# Mutating a nanobody against an archaeal DUF2769 protein

The target is a DUF2769 domain-containing protein from Archaea.

Target sequence: MEKFLQIAKSMEGMSKEELAKSLEGKKSMCICGNCPSYDECTKNKEELLFCAIGKSECMITMKGCVCPSCPVTSDMGLTHSYFCTRGSEKQQRGM

Starting nanobody, numbered sequentially along the chain: QVQLQESGGGLVQAGGSLRLSCAASGSTDNIIGTGWYRQAPGKEREFVAGIASNGGAIYADSVKGRFTISRDNAKNTVYLQMNSLKPEDTAVYYCAVWDYEDDEPYFGRGATPDYWGQGTQVTVSS

A model of the two together, with the target as the first chain:
């Protein structure tokens, strides 16, 4: 089974507390804050981890995507990008 | 249509420091990030560091804490401060640029740069 699908299934089995802890760990690896598209709105709201949580609440003007360089991409087996404007990996897969 | 000129390479003893410079000219308004790759003899070219147009910096694990990338926007120049140099850092260092020509431009290690410099040799002796 593909890595992302294994992880997604594992996360479905987590309690709310387990999931929150897992997501906090992934935020520590997240480099969205270093992306050329990360703006004042996203910074002020402290938004991170769009790939798992979903698209930004901000009106982002895309100036490039850093997601292929992000440790979370390999950690979760992510295959999509531009999550901050397009939605999470799960959403982009239609799951 | 971006030209890149590296400088600052040379021979240094282990534990020493060097600062590389990359001056960009030509059509620079569309640059979204600038960075450095290096290639040691017999090895593939590898990402070292990158700095986004908004100042966000990313580093390869092997250089974190030792190298610092910075940008002087007025001079269209990016610097790589290399401290605590090791013989393993010996390589030709290439400046690279990611620009906005694609509909979905990418920045960083997972994206192919659009422009490359000629390279500058860094040699770290033991």
């Amino acid at each position: 089974m593909e890595k992302f699908l294994q992880i997604a299934k594992s996360m479905e089995g987590m309690s709310k507390e387990e999931l929150a802890k897992s997501l906090e760990g992934k935020k520590s690896m997240c480099i969205c804050g270093n992306c050329p598209s990360y703006d004042e709105c996203t910074k002020n709201k402290e938004e991170l981890l769009f790939c798992a949580i979903g698209k930004s609440e901000c009106m982002i003007t895309m100036k490039g995507c850093v997601c292929p360089s992000c440790p979370v991409t390999s950690d979760m087996g992510l295959t999509h990008s531009y999550f901050c404007t397009r939605g999470s990996e799960k959403q982009q897969r239609g799951m | 249509q971006v030209q890149l000129q590296e400088s600052g390479g040379g021979l240094v003893q282990a534990g020493g420091s060097l600062r590389l410079s990359c001056a960009a000219s030509g059509s620079t308004d569309n640059i979204i990030g600038t960075g450095w790759y290096r290639q040691a003899p017999g090895k593939e070219r590898e990402f070292v560091a990158g700095i986004a147009s908004n100042g966000g910096a990313i580093y390869a694990d092997s250089v974190k804490g030792r190298f610092t990338i910075s940008r002087d926007n007025a001079k269209n120049t990016v610097y790589l401060q290399m401290n605590s140099l090791k013989p393993e850092d010996t390589a030709v260092y290439y400046c690279a640029v990611w620009d906005y020509e694609d509909d979905e431009p990418y920045f960083g290690r997972g994206a192919t740069p659009d422009y490359w410099g000629q390279g500058t040799q860094v040699t770290v002796s033991s």

All structures and outcomes here come from a prediction model rather than measurement, and real binding may differ.

## Y106L+F107Y

This mutant trades a ring for leucine and adds a hydroxyl to the neighboring ring in the binder's CDR3. The starting design cannot be placed reliably on the target, so the old residues' partners are unknown. Computed binding goes down. The mutant's placement is also uncertain, leaving no contacts to explain why.

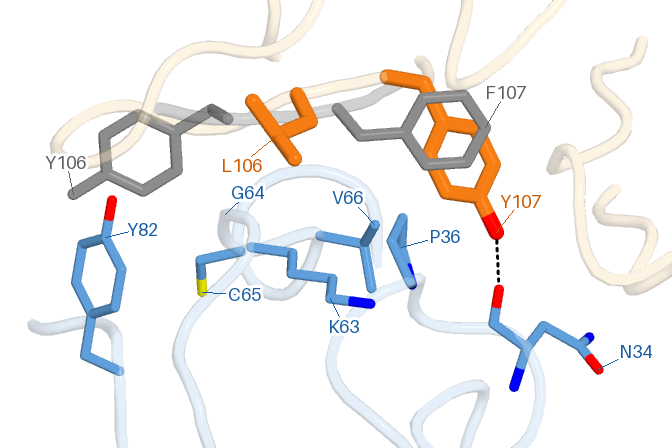
Y106L+F107Y near target C65, V66 and Y82, with old side chains gray, new ones orange and target residues blue. Here and below, any dashes link polar atoms that lie close in one sampled model; the text follows the consensus of the predictions, so the two can differ.

## F107N

Binder F107, again with no known partners, becomes a small, polar asparagine. The mutation is expected to hurt. No dependable pose emerges, so the cause stays open.

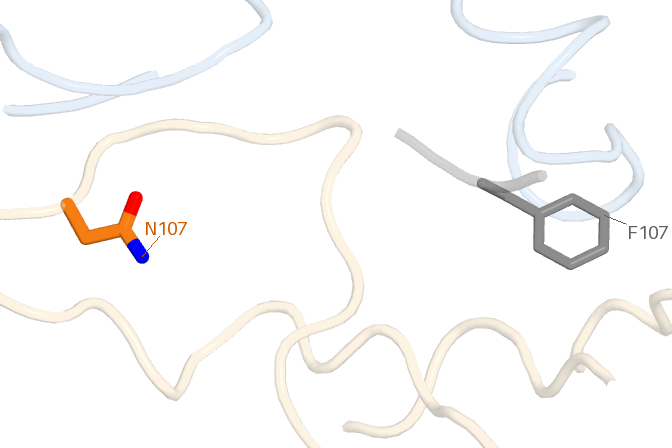
F107N, with the old binder laid onto the new pose and no target residue close enough to draw.

## P105G

Glycine replaces P105 in CDR3, whose contacts are likewise undefined. This mutant is expected to be a stronger binder and becomes the best design so far.

A credible pose now appears, in which the G105 backbone hydrogen-bonds to the backbone of target C65 and to target Y82. Proline restricts the chain and lacks an amide hydrogen, so glycine probably lets the loop settle against the target and pair with it.

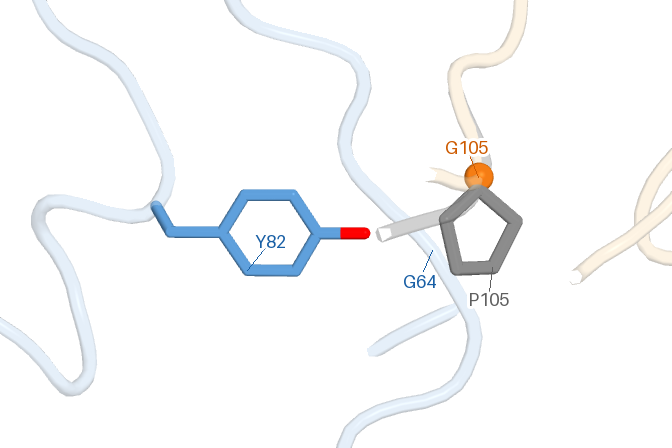
P105G beside target G64 and Y82.

## D103F

Binder D103, which grazes target Y82 and R86, becomes phenylalanine. Computed binding falls sharply, and the pose is no longer reliable. A bulky, hydrophobic side chain may suit this marginal site poorly, though the old contacts hardly explain so large a loss.

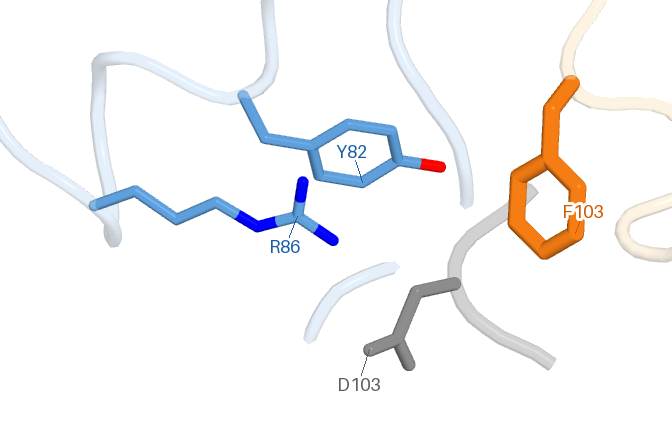
D103F laid onto the earlier pose, with target Y82 and R86.

## G108L

Leucine replaces binder G108, which just brushes target S69. A much weaker binder is expected, with no trustworthy placement. The loop may need glycine's freedom to turn here, or may lack room for a side chain.

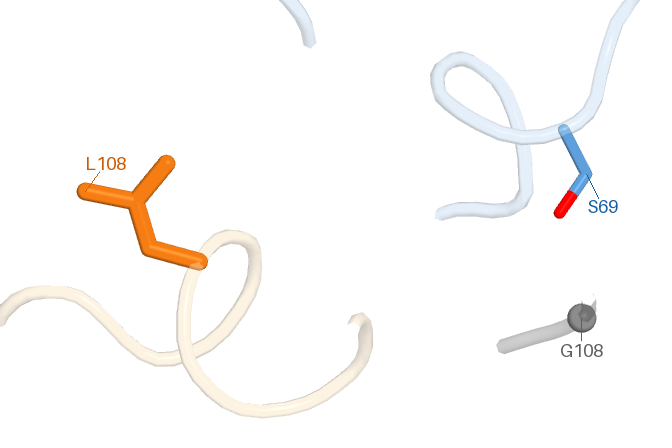
G108L laid onto the earlier pose, with target S69.

## I32F+G108N

In CDR1, I32 rests against target P36 and K63 and is enlarged to phenylalanine, while G108, near target S69, becomes asparagine. The pair is expected to hurt badly, and the pose becomes uncertain. Their effects cannot be separated, but the result fits a need for glycine at 108.

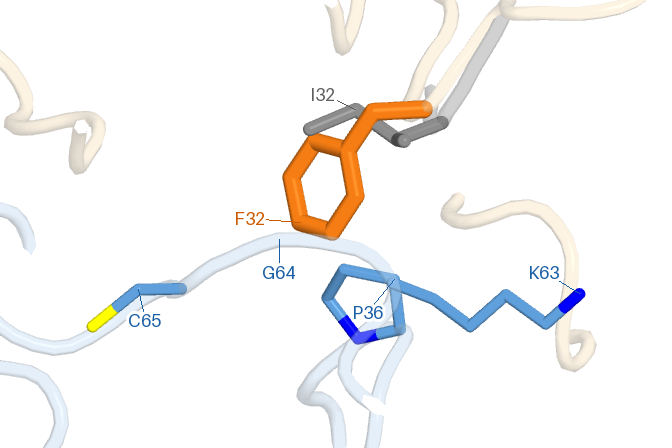
I32F laid onto the earlier pose, with target P36, K63, G64 and C65.

## R109P

Binder R109 hydrogen-bonds to target S69 through both backbone and side chain, and proline takes its place. Computed binding goes up, and the mutation is kept alongside P105G.

P109 gives up those bonds and lies against S69, while binder I58 loses touch with target N34. The contacts alone do not explain the gain. Proline may hold this part of CDR3 in a shape that fits.

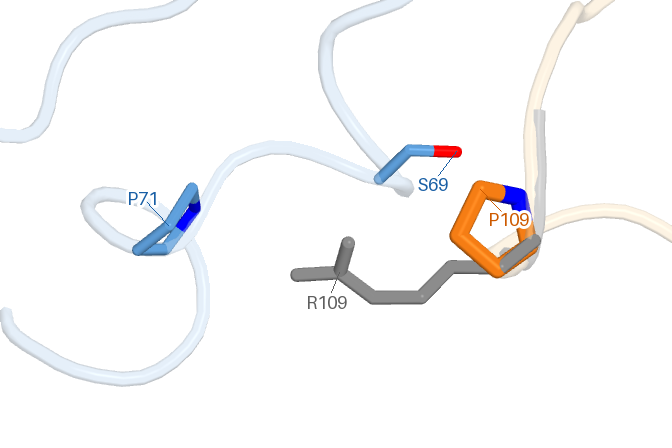
R109P beside target S69 and P71.

## D103W

Binder D103, now in light contact with target Y82 only, becomes tryptophan. The mutant is expected to be a weaker binder. W103 still only skims Y82, and a new backbone hydrogen bond from binder A57 to target N34 does not compensate. Like phenylalanine, the large ring seems to find nothing to fill.

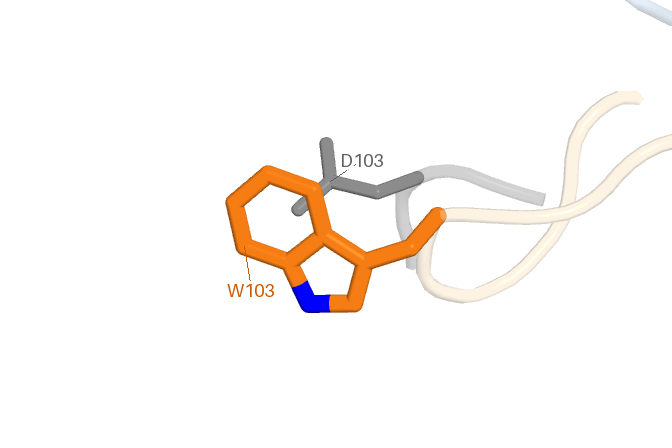
D103W, with no target residue close enough to draw.

## G56R

In CDR2, G56 lies at the edge of target N34 and is changed to arginine. Computed binding goes down.

R56 leans on N34 and hydrogen-bonds to the backbone of target G33, but brings a positive charge near target K43. Binder N54 also loses its bond to the target Y38 backbone, and binder F107 its contact with target V66. Repulsion and these losses probably outweigh the new contacts.

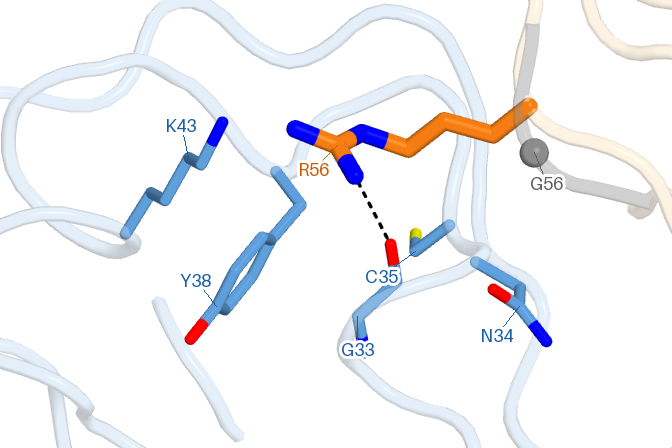
G56R with target G33, N34 and K43.

## Y100I+G110A

Two CDR3 residues change: Y100, which lies against target K63 and G64, and G110, whose backbone hydrogen-bonds to target S69. Together the mutations are expected to help, and both enter the best design so far.

I100 keeps only the K63 contact. A110 retains the hydrogen bond and nestles against target P68 and S69. Elsewhere in the binder, the D103 backbone gains a bond to target Y82, and the F107 backbone loses one to S69. The added methyl at 110 plausibly improves the fit, but neither mutation is tested alone.

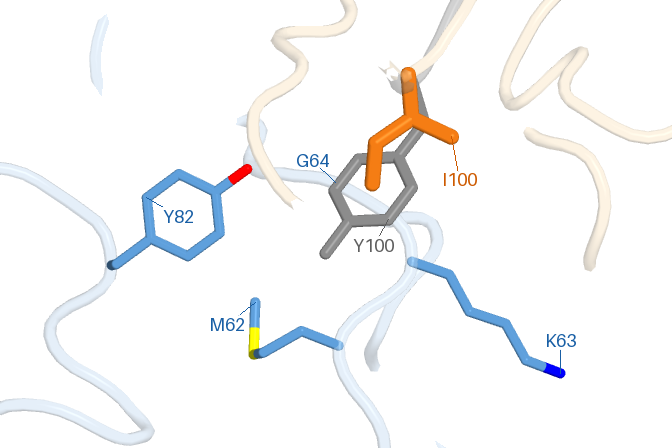
Y100I with target M62, K63, G64 and Y82.

## N54Q+G105D+Y106D

Binder N54 touches target P36 and hydrogen-bonds to the backbone of C35, P36 and Y38. G105 bonds to target C65 and Y82, while Y106 sits among target C65, P68, S81 and Y82 and bonds to S81. With the amide lengthened and two aspartates introduced, computed binding drops steeply.

No reliable pose remains. The mutations disturb both CDR2 and CDR3, and may force charge onto a largely uncharged surface, but none can be singled out.

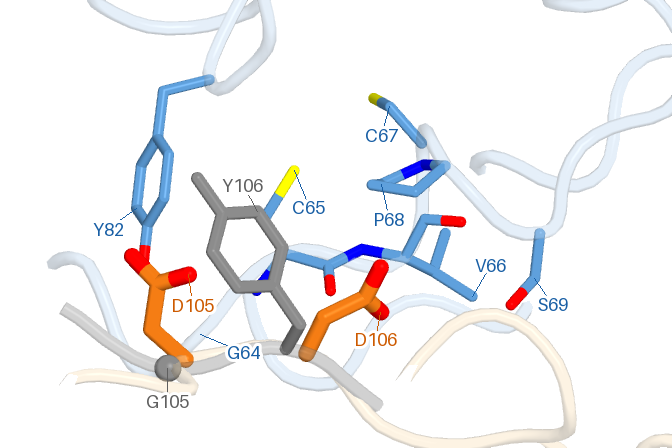
Y106D and G105D laid onto the earlier pose, with target C65, P68 and Y82 among the residues drawn.

## G56F+I100F

Phenylalanine replaces both binder G56, at the fringe of target N34, and I100, which contacts target K63. Computed binding is about the same, so neither is adopted.

F56 covers target I31 and N34, and F100 spans target M62, K63 and G64. Binder I32 shifts from target P36 to G64, and binder N54 exchanges its bonds to the P36 and Y38 backbone for one to N34. Gains and losses seem to cancel.

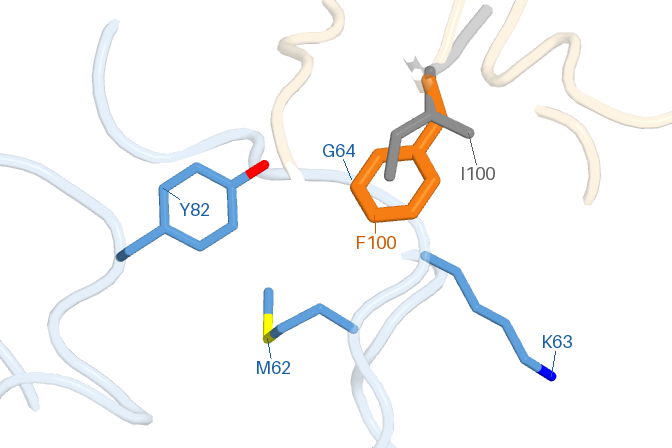
I100F with target M62, K63, G64 and Y82.

## G56F

Binder G56, with its slight contact to target N34, now becomes phenylalanine alone. The mutation is expected neither to help nor to hurt, and is not kept.

The ring again meets target I31 and N34, N54 makes the same exchange, and binder I32 leaves target P36. F56 is thus enough to cause these shifts. It may be better tolerated than arginine because it brings no charge toward target K43.

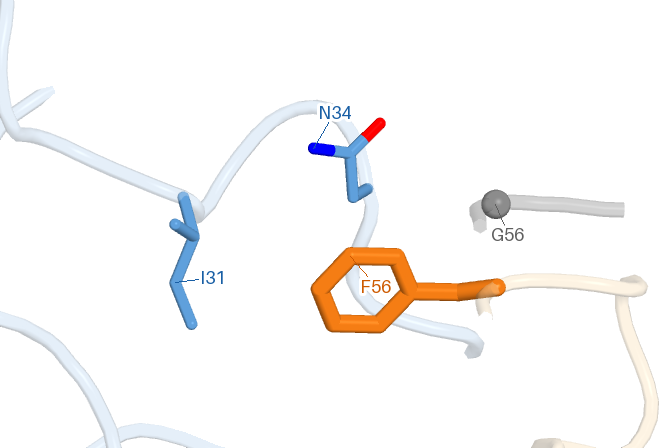
G56F with target I31 and N34.

## D103G

Binder D103, whose backbone hydrogen-bonds to target Y82, loses its side chain. Computed binding holds roughly steady, and the best design so far stays. G103 keeps only a faint contact with Y82. The aspartate appears dispensable, so the earlier aromatics probably suffered from their bulk more than from the lost charge.

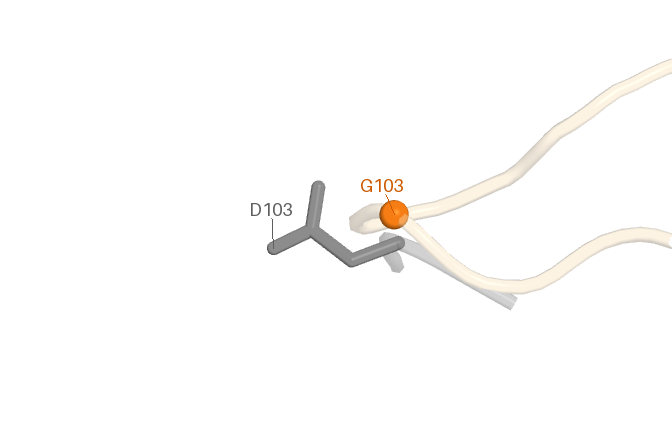
D103G, with no target residue close enough to draw.

## Y106N

Asparagine replaces binder Y106, which contacts target C65, P68, S81 and Y82 and hydrogen-bonds to S81. This mutant is expected to be a far weaker binder.

N106 reaches only P68, and the binder's D103 backbone loses its bond to Y82. The tyrosine probably anchors the loop by combining a broad ring with a polar tip. That fits the losses in the mutants carrying leucine or aspartate here, although those had other mutations too.

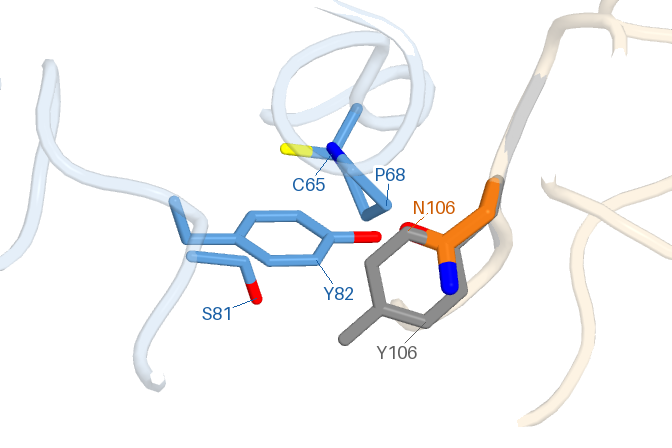
Y106N with target C65, P68, S81 and Y82.

## G56F+I100F+D103G

This mutant changes binder G56 near target N34, I100 against target K63, and D103, backbone-bonded to target Y82. Computed binding goes up, and all three mutations are kept.

F56 lies on target I31 and N34, F100 stretches over M62, K63 and G64, and G103 grazes Y82 and R86. Binder I32 and N54 shift as they did with the two phenylalanines. Neither that pair nor D103G helps separately, so the gain appears to need the combination. The contacts do not show why, though a more flexible loop might let the rings seat better.

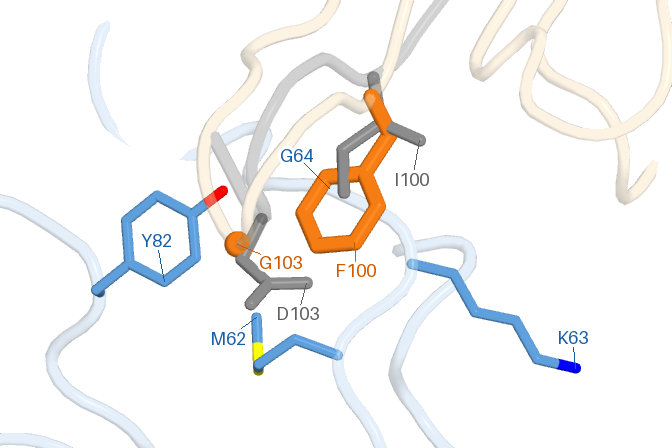
I100F and D103G with target M62, K63, G64 and Y82.

## What the predictions favor

The best design overall carries G56F+Y100F+D103G+P105G+R109P+G110A. It is expected to bind far more strongly than the start, and its interface is predicted with moderate confidence.

Final sequence: QVQLQESGGGLVQAGGSLRLSCAASGSTDNIIGTGWYRQAPGKEREFVAGIASNGFAIYADSVKGRFTISRDNAKNTVYLQMNSLKPEDTAVYYCAVWDFEDGEGYFGPAATPDYWGQGTQVTVSS

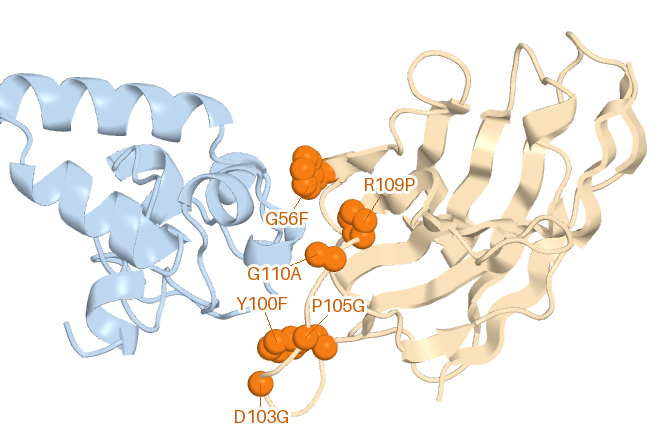
The whole final complex, with the target pale blue, the binder pale orange and side chains that differ from the start as orange spheres.

The predictions favor a CDR3 that pairs with the backbone of target C65 through binder G105 and F107, with the F107 ring against target V66. They favor glycine at 105 and 108, and tyrosine at 106 to fill the site formed by target C65, P68, S81 and Y82. Compact P109 and A110 suit target S69 and neighboring P68, while binder E104 forms a salt bridge with target R86, a contact no mutant tests.

On the other side, binder A52 and N54 meet target P36, and N54 bonds to the backbone of N34 and C35. Phenylalanines at binder 56 and 100 cover target I31 and N34 and the M62 to G64 stretch, but improve computed binding only in the mutant that also has glycine at 103.

The predictions disfavor large aromatics at binder 103, proline at 105, a small polar residue at 106, replacement of G108, and a positive charge at 56 near target K43.